# A nanobody against a PepSY domain-containing protein

The target, a PepSY domain-containing protein from Actinomycetota, poses a problem of mixed chemistry. Nonpolar side chains on a helix lie beside exposed loop backbone and a run of acidic residues. A binder must cover the nonpolar surface while compensating any polar groups that it strips of water.

Target sequence: MEVSKKRASQLVGLSERASELCAEINGWGYRVVQRDGEDFAVTMDYRSNRINVKIKDDEVTEVTVG

Starting nanobody: EVQLQESGGGLVQAGGSLRLSCAASGSISGFDAMGWYRQAPGKQREVVAVITKRGTPSYVDSVKGRFTISRDNAKNTVYLQMNSLKPEDTAVYYCNVIIRYSTEPSEWGKGTLVTVSS

Modelled complex:
């Protein structure tokens, strides 16, 4: 299911677990690319059906599609 | 610790409507998201609808346009309005909540049975 950028941006401010549930119900792939300032090693591919999230203090601070 | 109790299920003919309630033992204004889930016989429990703390609803495709999730913070209750019910909607329905910083999910309740006859 292709990600709607407008809908995905509404996940900013939610906890990690809540954002993951929202991704699941929308049929989106979900991965954390940074947590509390630590970047994770992730694949270099692009997927239009996946969101990448940054988390700080159990709060989504940024959402990108790819 | 928030305790949740589902109610409002019953037997209804196809095309009919039911409204499910999820009563919380404490305030729901602090929850991050609430979801309605269902489990049909022999199947895994699946999410059906989610409402976030901002009031944004999301639904699985099979119920879009027929089900509406809502919340009433004054009553500490979340609702699932189910319209145009189909036999494939037959399941035990459960609610659950996500609270920020919680490392444990809410315990599942007994659920409320919805049976849709053809």
């Amino acid at each position: 299911m292709e990600v709607s950028k407008k809908r995905a941006s509404q996940l900013v401010g939610l906890s990690e677990r809540a954002s993951e549930l929202c991704a699941e119900i929308n049929g989106w792939g979900y991965r954390v690319v940074q947590r509390d300032g630590e970047d994770f090693a992730v694949t270099m591919d692009y997927r239009s059906n996946r969101i990448n999230v940054k988390i700080k203090d159990d709060e989504v601070t940024e959402v990108t599609v790819g | 610790e928030v305790q949740l109790q589902e109610s409002g299920g019953g037997l209804v003919q196809a095309g009919g409507s039911l409204r499910l309630s999820c009563a919380a033992s404490g305030s729901i204004s602090g929850f991050d998201a609430m979801g309605w889930y269902r489990q049909a016989p022999g199947k895994q429990r699946e999410v059906v609808a989610v409402i976030t703390k901002r009031g944004t609803p999301s639904y699985v495709d099979s119920v879009k346009g027929r089900f509406t999730i809502s919340r009433d913070n004054a009553k500490n209750t979340v609702y699932l309005q189910m319209n145009s019910l189909k036999p494939e909607d037959t399941a035990v329905y459960y609610c659950n909540v996500i609270i920020r910083y919680s490392t444990e999910p809410s315990e599942w309740g007994k659920g409320t049975l919805v049976t849709v006859s053809s």

All structures and outcomes here come from comparing computed models, not from measurement. Numbering is sequential along each chain and follows no antibody scheme. Each mutant is made from the reference, the best nanobody so far.

## The CDR2 and CDR3 contacts

The first mutant takes Thr52 to Gln, Thr56 to Ser and Arg100 to Leu. Thr52 rests against target Leu14, and Thr56 grazes target Gln10. Arg100 lies against target Ser15 and Asp58, hydrogen-bonds to the backbone of Asp57 and Asp58, and forms a salt bridge with Glu59. In the model, this set seems strongly unfavorable to binding, and it is dropped. No reliable complex emerges. The lost charge pair is a plausible cause, though the other replacements may contribute.

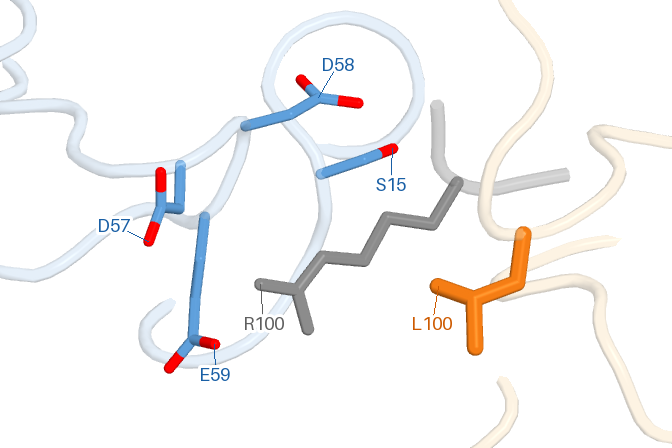
Arg100 to Leu, laid onto the reference pose, with the old side chain gray, the new one orange, and target Ser15, Asp57, Asp58 and Glu59 blue. Each close-up shows one of several predicted models, with close polar atoms joined by dashes; the text follows the consensus of the predictions, so the two can differ.

Ser58 to Asn alters a binder residue that touches target Ile25. The mutant shows essentially unchanged predicted binding and is not kept. Asn58 retains that contact and hydrogen-bonds to target Arg7 and Asn26, perhaps gaining only enough to repay the displacement of water.

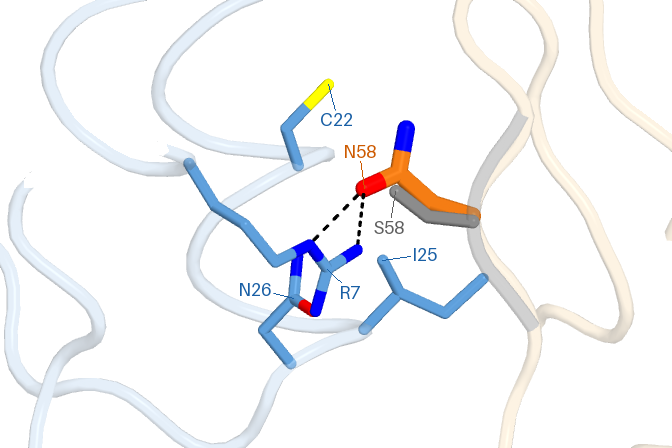
Ser58 to Asn, with target Arg7, Cys22, Ile25 and Asn26.

Next come Thr52 to Ser, Ile98 to Tyr and Pro105 to Gly. Thr52 meets target Leu14, Ile98 sits against target Arg17, Ala18 and Leu21, and Pro105 skims that same arginine. The predicted consequence is greatly weakened binding, so the reference stands. The binder's placement becomes uncertain. Tyrosine may be too bulky against the helix, or glycine may loosen CDR3.

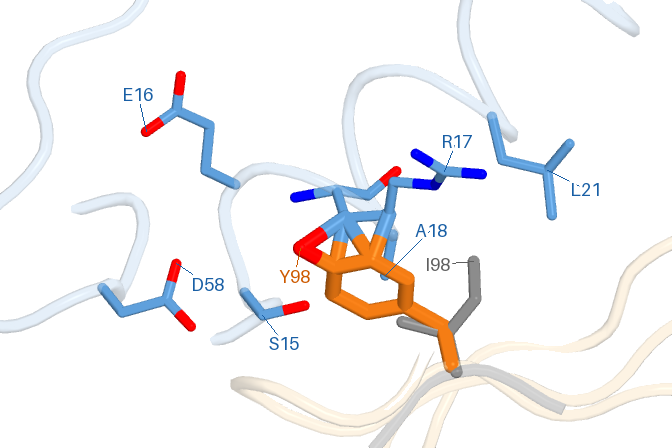
Ile98 to Tyr, with target residues including Arg17, Ala18 and Leu21.

Tyr101 to Gly changes a residue that lies against target Asp57 and Asp58 and makes backbone-mediated hydrogen bonds with them. It seems inconsequential for predicted binding and is not adopted. Gly101 only brushes target Asp58, and binder Arg100 also stops packing there. The tyrosine's contacts apparently bring little net benefit.

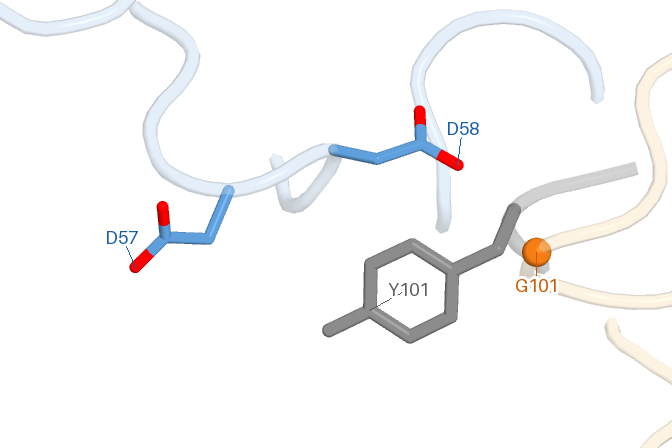
Tyr101 to Gly, with target Asp57 and Asp58.

## Around target Ser15 and the adjoining helix

Asp32 to Glu lengthens a CDR1 residue that contacts target Leu14, Ser15 and Ala18 and hydrogen-bonds to the serine's backbone and side chain. The mutant shows improved predicted binding and becomes the reference. Glu32 keeps only the packing and backbone bond with Ser15, while binder Arg100 trades its backbone bond at target Asp57 for one at Gly13. The longer side chain may reach the backbone with less strain, although the contacts alone do not explain the gain.

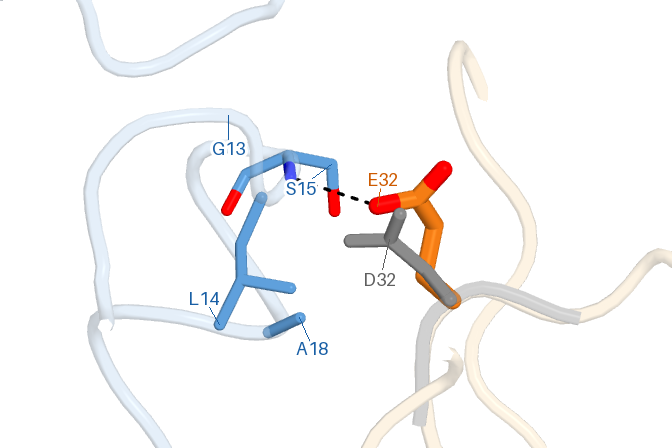
Asp32 to Glu, with target Gly13, Leu14, Ser15 and Ala18.

Tyr59 to His, Ile98 to Phe and Arg100 to Tyr arrive together. Tyr59 grazes target Ile25, Ile98 covers the helix around target Ala18, and Arg100 engages target Gly13, Ser15, Asp58 and Glu59. The computed consequence is much weaker binding, and the set is discarded. The model finds no dependable arrangement. Crowding at position 98 and loss of the salt bridge are both possible causes.

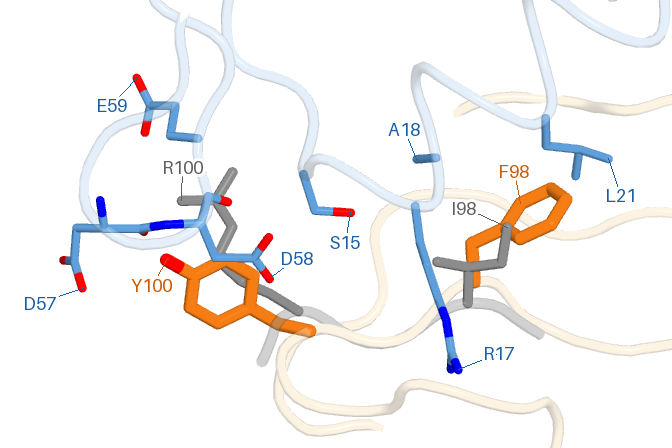
Arg100 to Tyr and Ile98 to Phe, laid onto the reference pose, with target residues including Ala18, Leu21, Asp58 and Glu59.

Another mutant combines Glu32 to Tyr, Thr56 to Pro and Ile98 to Val. Glu32 bonds to target Ser15, Thr56 lightly touches target Gln10, and Ile98 meets target Arg17, Ala18 and Leu21. The combination seems highly unfavorable to modelled binding and is left behind. Its contacts cannot be read with confidence. Tyrosine may forfeit the backbone bond, proline may distort CDR2, and valine may cover less of the helix.

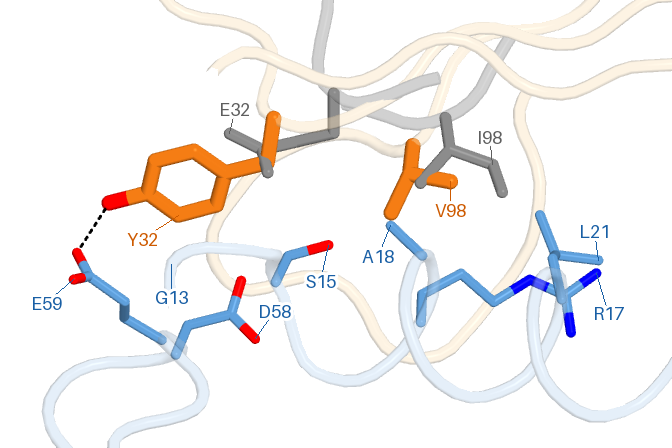
Glu32 to Tyr and Ile98 to Val, with target residues including Ser15, Arg17, Ala18 and Leu21.

## The target loop at Gly13 and Leu14

Lys53 to Gln replaces a residue that hydrogen-bonds to the backbone of target Gly13 and lies along Leu14. The mutant shows sharply reduced predicted binding, so lysine stays. This replacement alone leaves the complex poorly defined. Lysine probably suits the loop because its hydrocarbon stem covers the leucine while its charged tip reaches a carbonyl, an arrangement that the shorter, neutral glutamine may not reproduce.

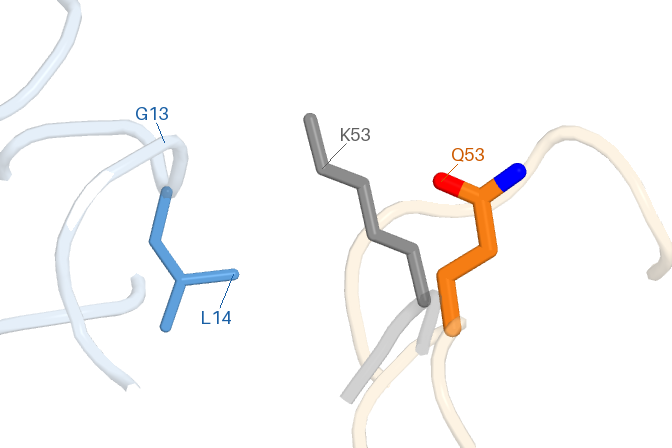
Lys53 to Gln, with target Gly13 and Leu14.

Arg54 to Phe is paired with Thr56 to Asp. Arg54 at this stage hydrogen-bonds to the backbone of target Gln10 and Val12, while Thr56 scarcely reaches Gln10. The predicted consequence is strengthened binding, and both enter the reference. Phe54 lies over target Gly13 and Leu14, Asp56 settles against target Gln10, and binder Ser58 gains a hydrogen bond to target Arg7. A flat ring may fit well over the backbone that glycine leaves exposed, but the credit belongs to the pair.

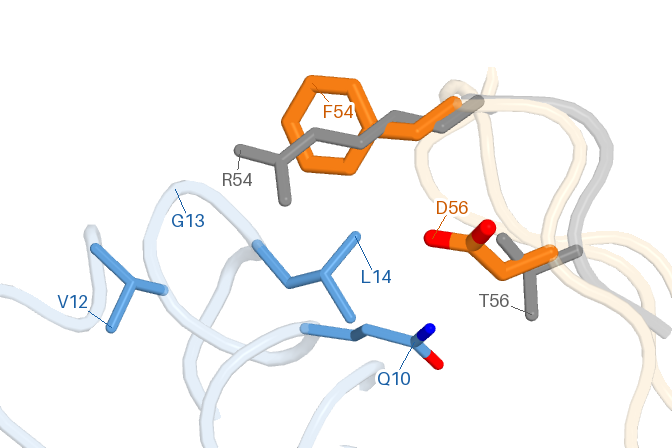
Arg54 to Phe and Thr56 to Asp, with target Gln10, Val12, Gly13 and Leu14.

## The target's first helix and acidic patch

Asp56 to Val, Pro57 to Thr and Arg100 to Leu follow. Binder Asp56 contacts target Gln10, the backbone of binder Pro57 bonds to target Arg7, and Arg100 engages target Gly13, Asp58 and Glu59. Placed in the reference, they seem very unfavorable to predicted binding, and none is retained. No trustworthy pose results. Removing the positive charge opposite Glu59 is again a suspect.

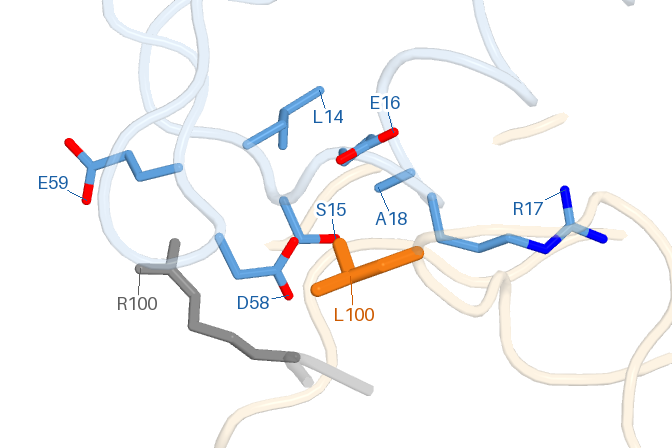
Arg100 to Leu, laid onto the reference pose, with target residues including Ser15, Asp58 and Glu59.

Glu104 to Arg reverses the charge of a CDR3 residue with no lasting target contact. The mutant shows about the same computed binding, and the reference is unchanged. Arg104 grazes target Arg17, and binder Arg100 gains packing against target Glu59. Position 104 is probably too peripheral for its charge to matter much.

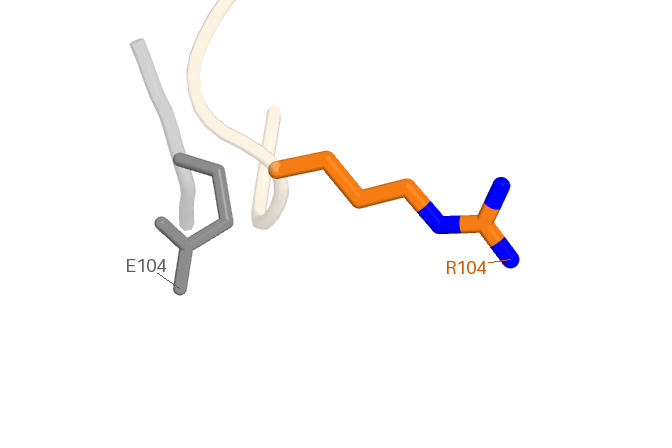
Glu104 to Arg, with no target residue near enough to be drawn.

Pro57 to Thr, Tyr59 to Phe and Arg100 to Lys form the next set. Pro57 makes its backbone bond to target Arg7, and Tyr59 skims target Ile25. Arg100 bonds to target Gly13, touches Asp58 and pairs with Glu59. The modelled consequence is stronger binding, and this mutant becomes the reference.

Lys100 keeps the Asp58 contact and the salt bridge but lacks the Gly13 bond. Thr57 and Phe59 only brush target Arg7 and Ile25, respectively, and binder Val60 loses its packing against Ile25. These contacts do not account for the gain. They do suggest that lysine can supply the charge at position 100, and Thr57 is evidently tolerated in this setting.

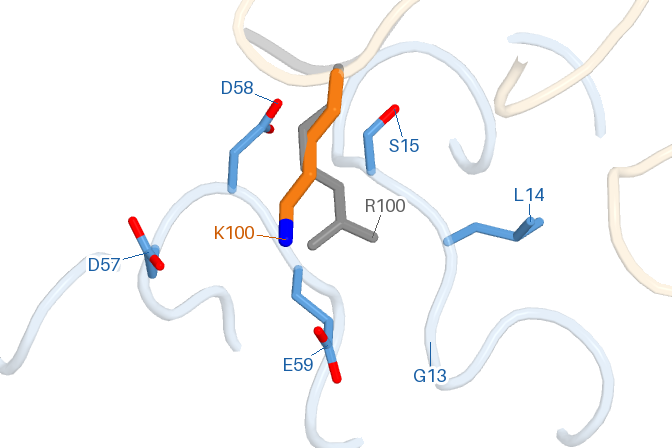
Arg100 to Lys, with target residues including Gly13, Asp58 and Glu59.

Tyr101 to Leu comes with Ser102 to Ile. Tyr101 packs and hydrogen-bonds with target Asp57 and Asp58, while Ser102 just reaches target Arg17. The pair seems severely unfavorable to predicted binding and is dropped. The model cannot place this binder reliably. Since glycine is tolerated at position 101 in an earlier reference, ring loss alone is an unlikely explanation. Branched nonpolar side chains may instead suit this charged neighborhood poorly.

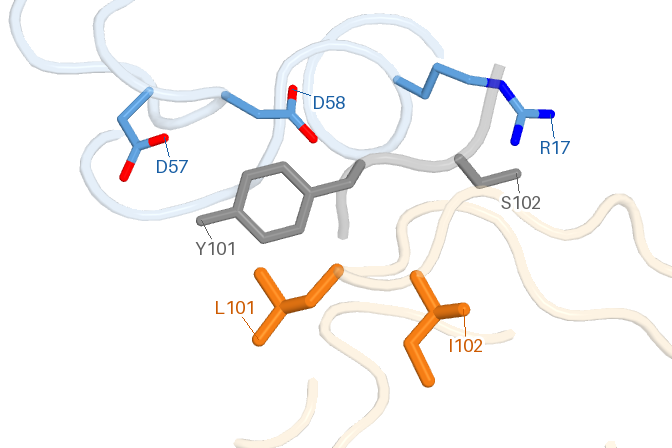
Tyr101 to Leu and Ser102 to Ile, laid onto the reference pose, with target Arg17, Asp57 and Asp58.

Asp56 to Glu extends the binder side chain resting on target Gln10. The mutant shows little change in predicted binding, so aspartate remains. Glu56 makes the same contact, which suggests room for either length.

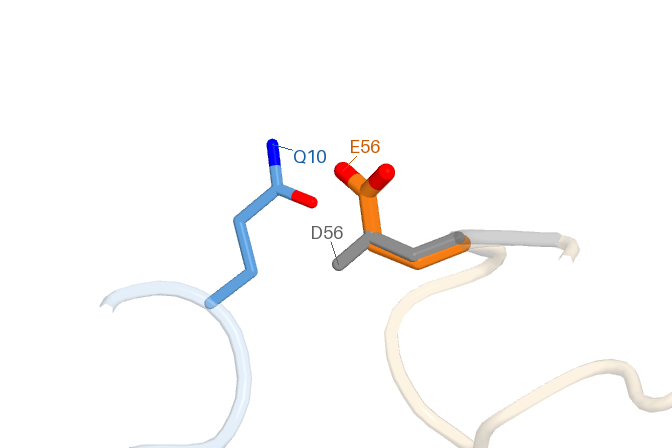
Asp56 to Glu, with target Gln10.

## CDR1 and its neighboring loops

Ala33 to Tyr, Phe54 to Leu and Ser102 to Leu span the binder's loops. Ala33 grazes target Ala18, Phe54 covers target Gly13 and Leu14, and Ser102 brushes target Arg17. The predicted consequence is far weaker binding, and the reference holds. The binder adopts a different pose, in which Tyr33 meets target Cys22 and hydrogen-bonds to Asn26, while neither new leucine keeps a steady contact. The large tyrosine may force this shift, but its effect is not isolated.

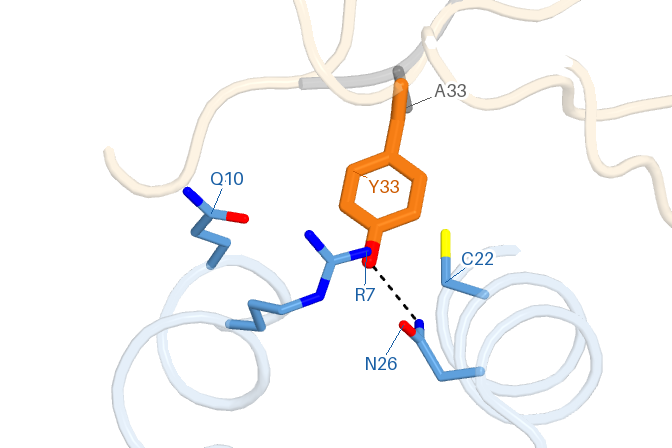
Ala33 to Tyr, with the old binder laid onto the new pose and target Arg7, Gln10, Cys22 and Asn26 drawn.

Glu32 to Pro is combined with Lys100 to Leu. Glu32 bonds to the backbone of target Ser15, and Lys100 touches target Asp58 and pairs with Glu59. Together they seem strongly unfavorable to computed binding and are not kept. No well-defined complex is predicted, plausibly because neither new side chain can make its predecessor's polar interaction.

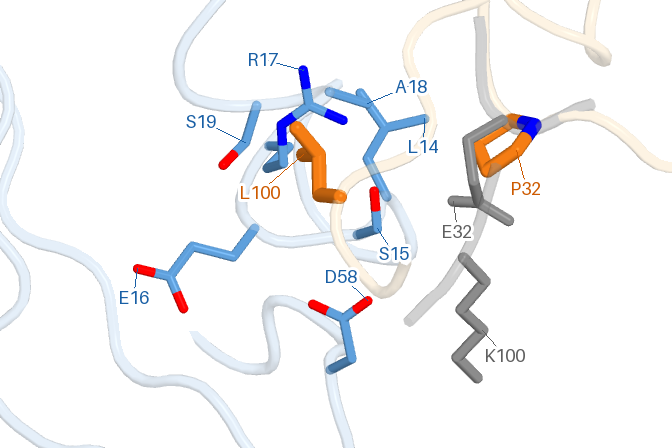
Lys100 to Leu and Glu32 to Pro, laid onto the reference pose, with target residues including Leu14, Ser15 and Asp58.

## The interface as a whole

The best design carries Asp32 to Glu, Arg54 to Phe, Thr56 to Asp, Pro57 to Thr, Tyr59 to Phe and Arg100 to Lys. Its predicted binding is far better than that of the starting nanobody, and its interface is modelled with confidence.

Final nanobody: EVQLQESGGGLVQAGGSLRLSCAASGSISGFEAMGWYRQAPGKQREVVAVITKFGDTSFVDSVKGRFTISRDNAKNTVYLQMNSLKPEDTAVYYCNVIIKYSTEPSEWGKGTLVTVSS

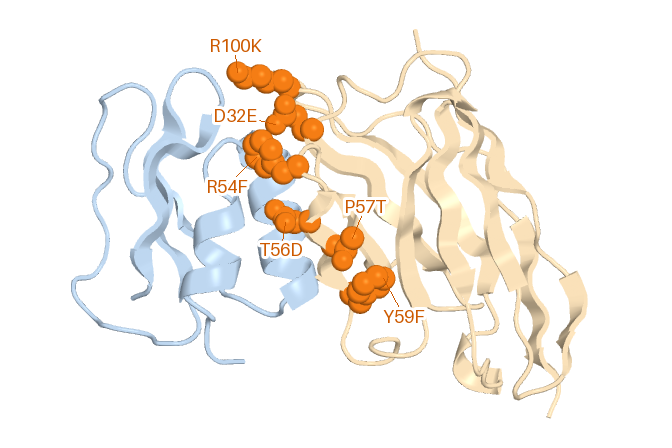
The final complex, with the target pale blue, the binder pale orange and side chains that differ from the start as orange spheres.

The predictions favor a binder with a nonpolar face against the target helix. Binder Tyr37, Val47, Val50 and Ile98 surround target Leu21, and the valines also reach Ile25. Along the target loop from Gly13 to Ser15, the favored binder residues are Glu32 and Lys53, each supported by a single replacement, and Phe54, introduced together with Asp56. Opposite target Glu59, the models favor a positive side chain at binder position 100. Binder positions 56, 58, 101 and 104 allow some variation.

The predictions argue most directly against glutamine in place of Lys53. On the weaker evidence of combined replacements, they also disfavor a neutral residue at binder position 100, an aromatic or smaller one at 98, tyrosine or proline at 32, and added bulk at 33 or 102.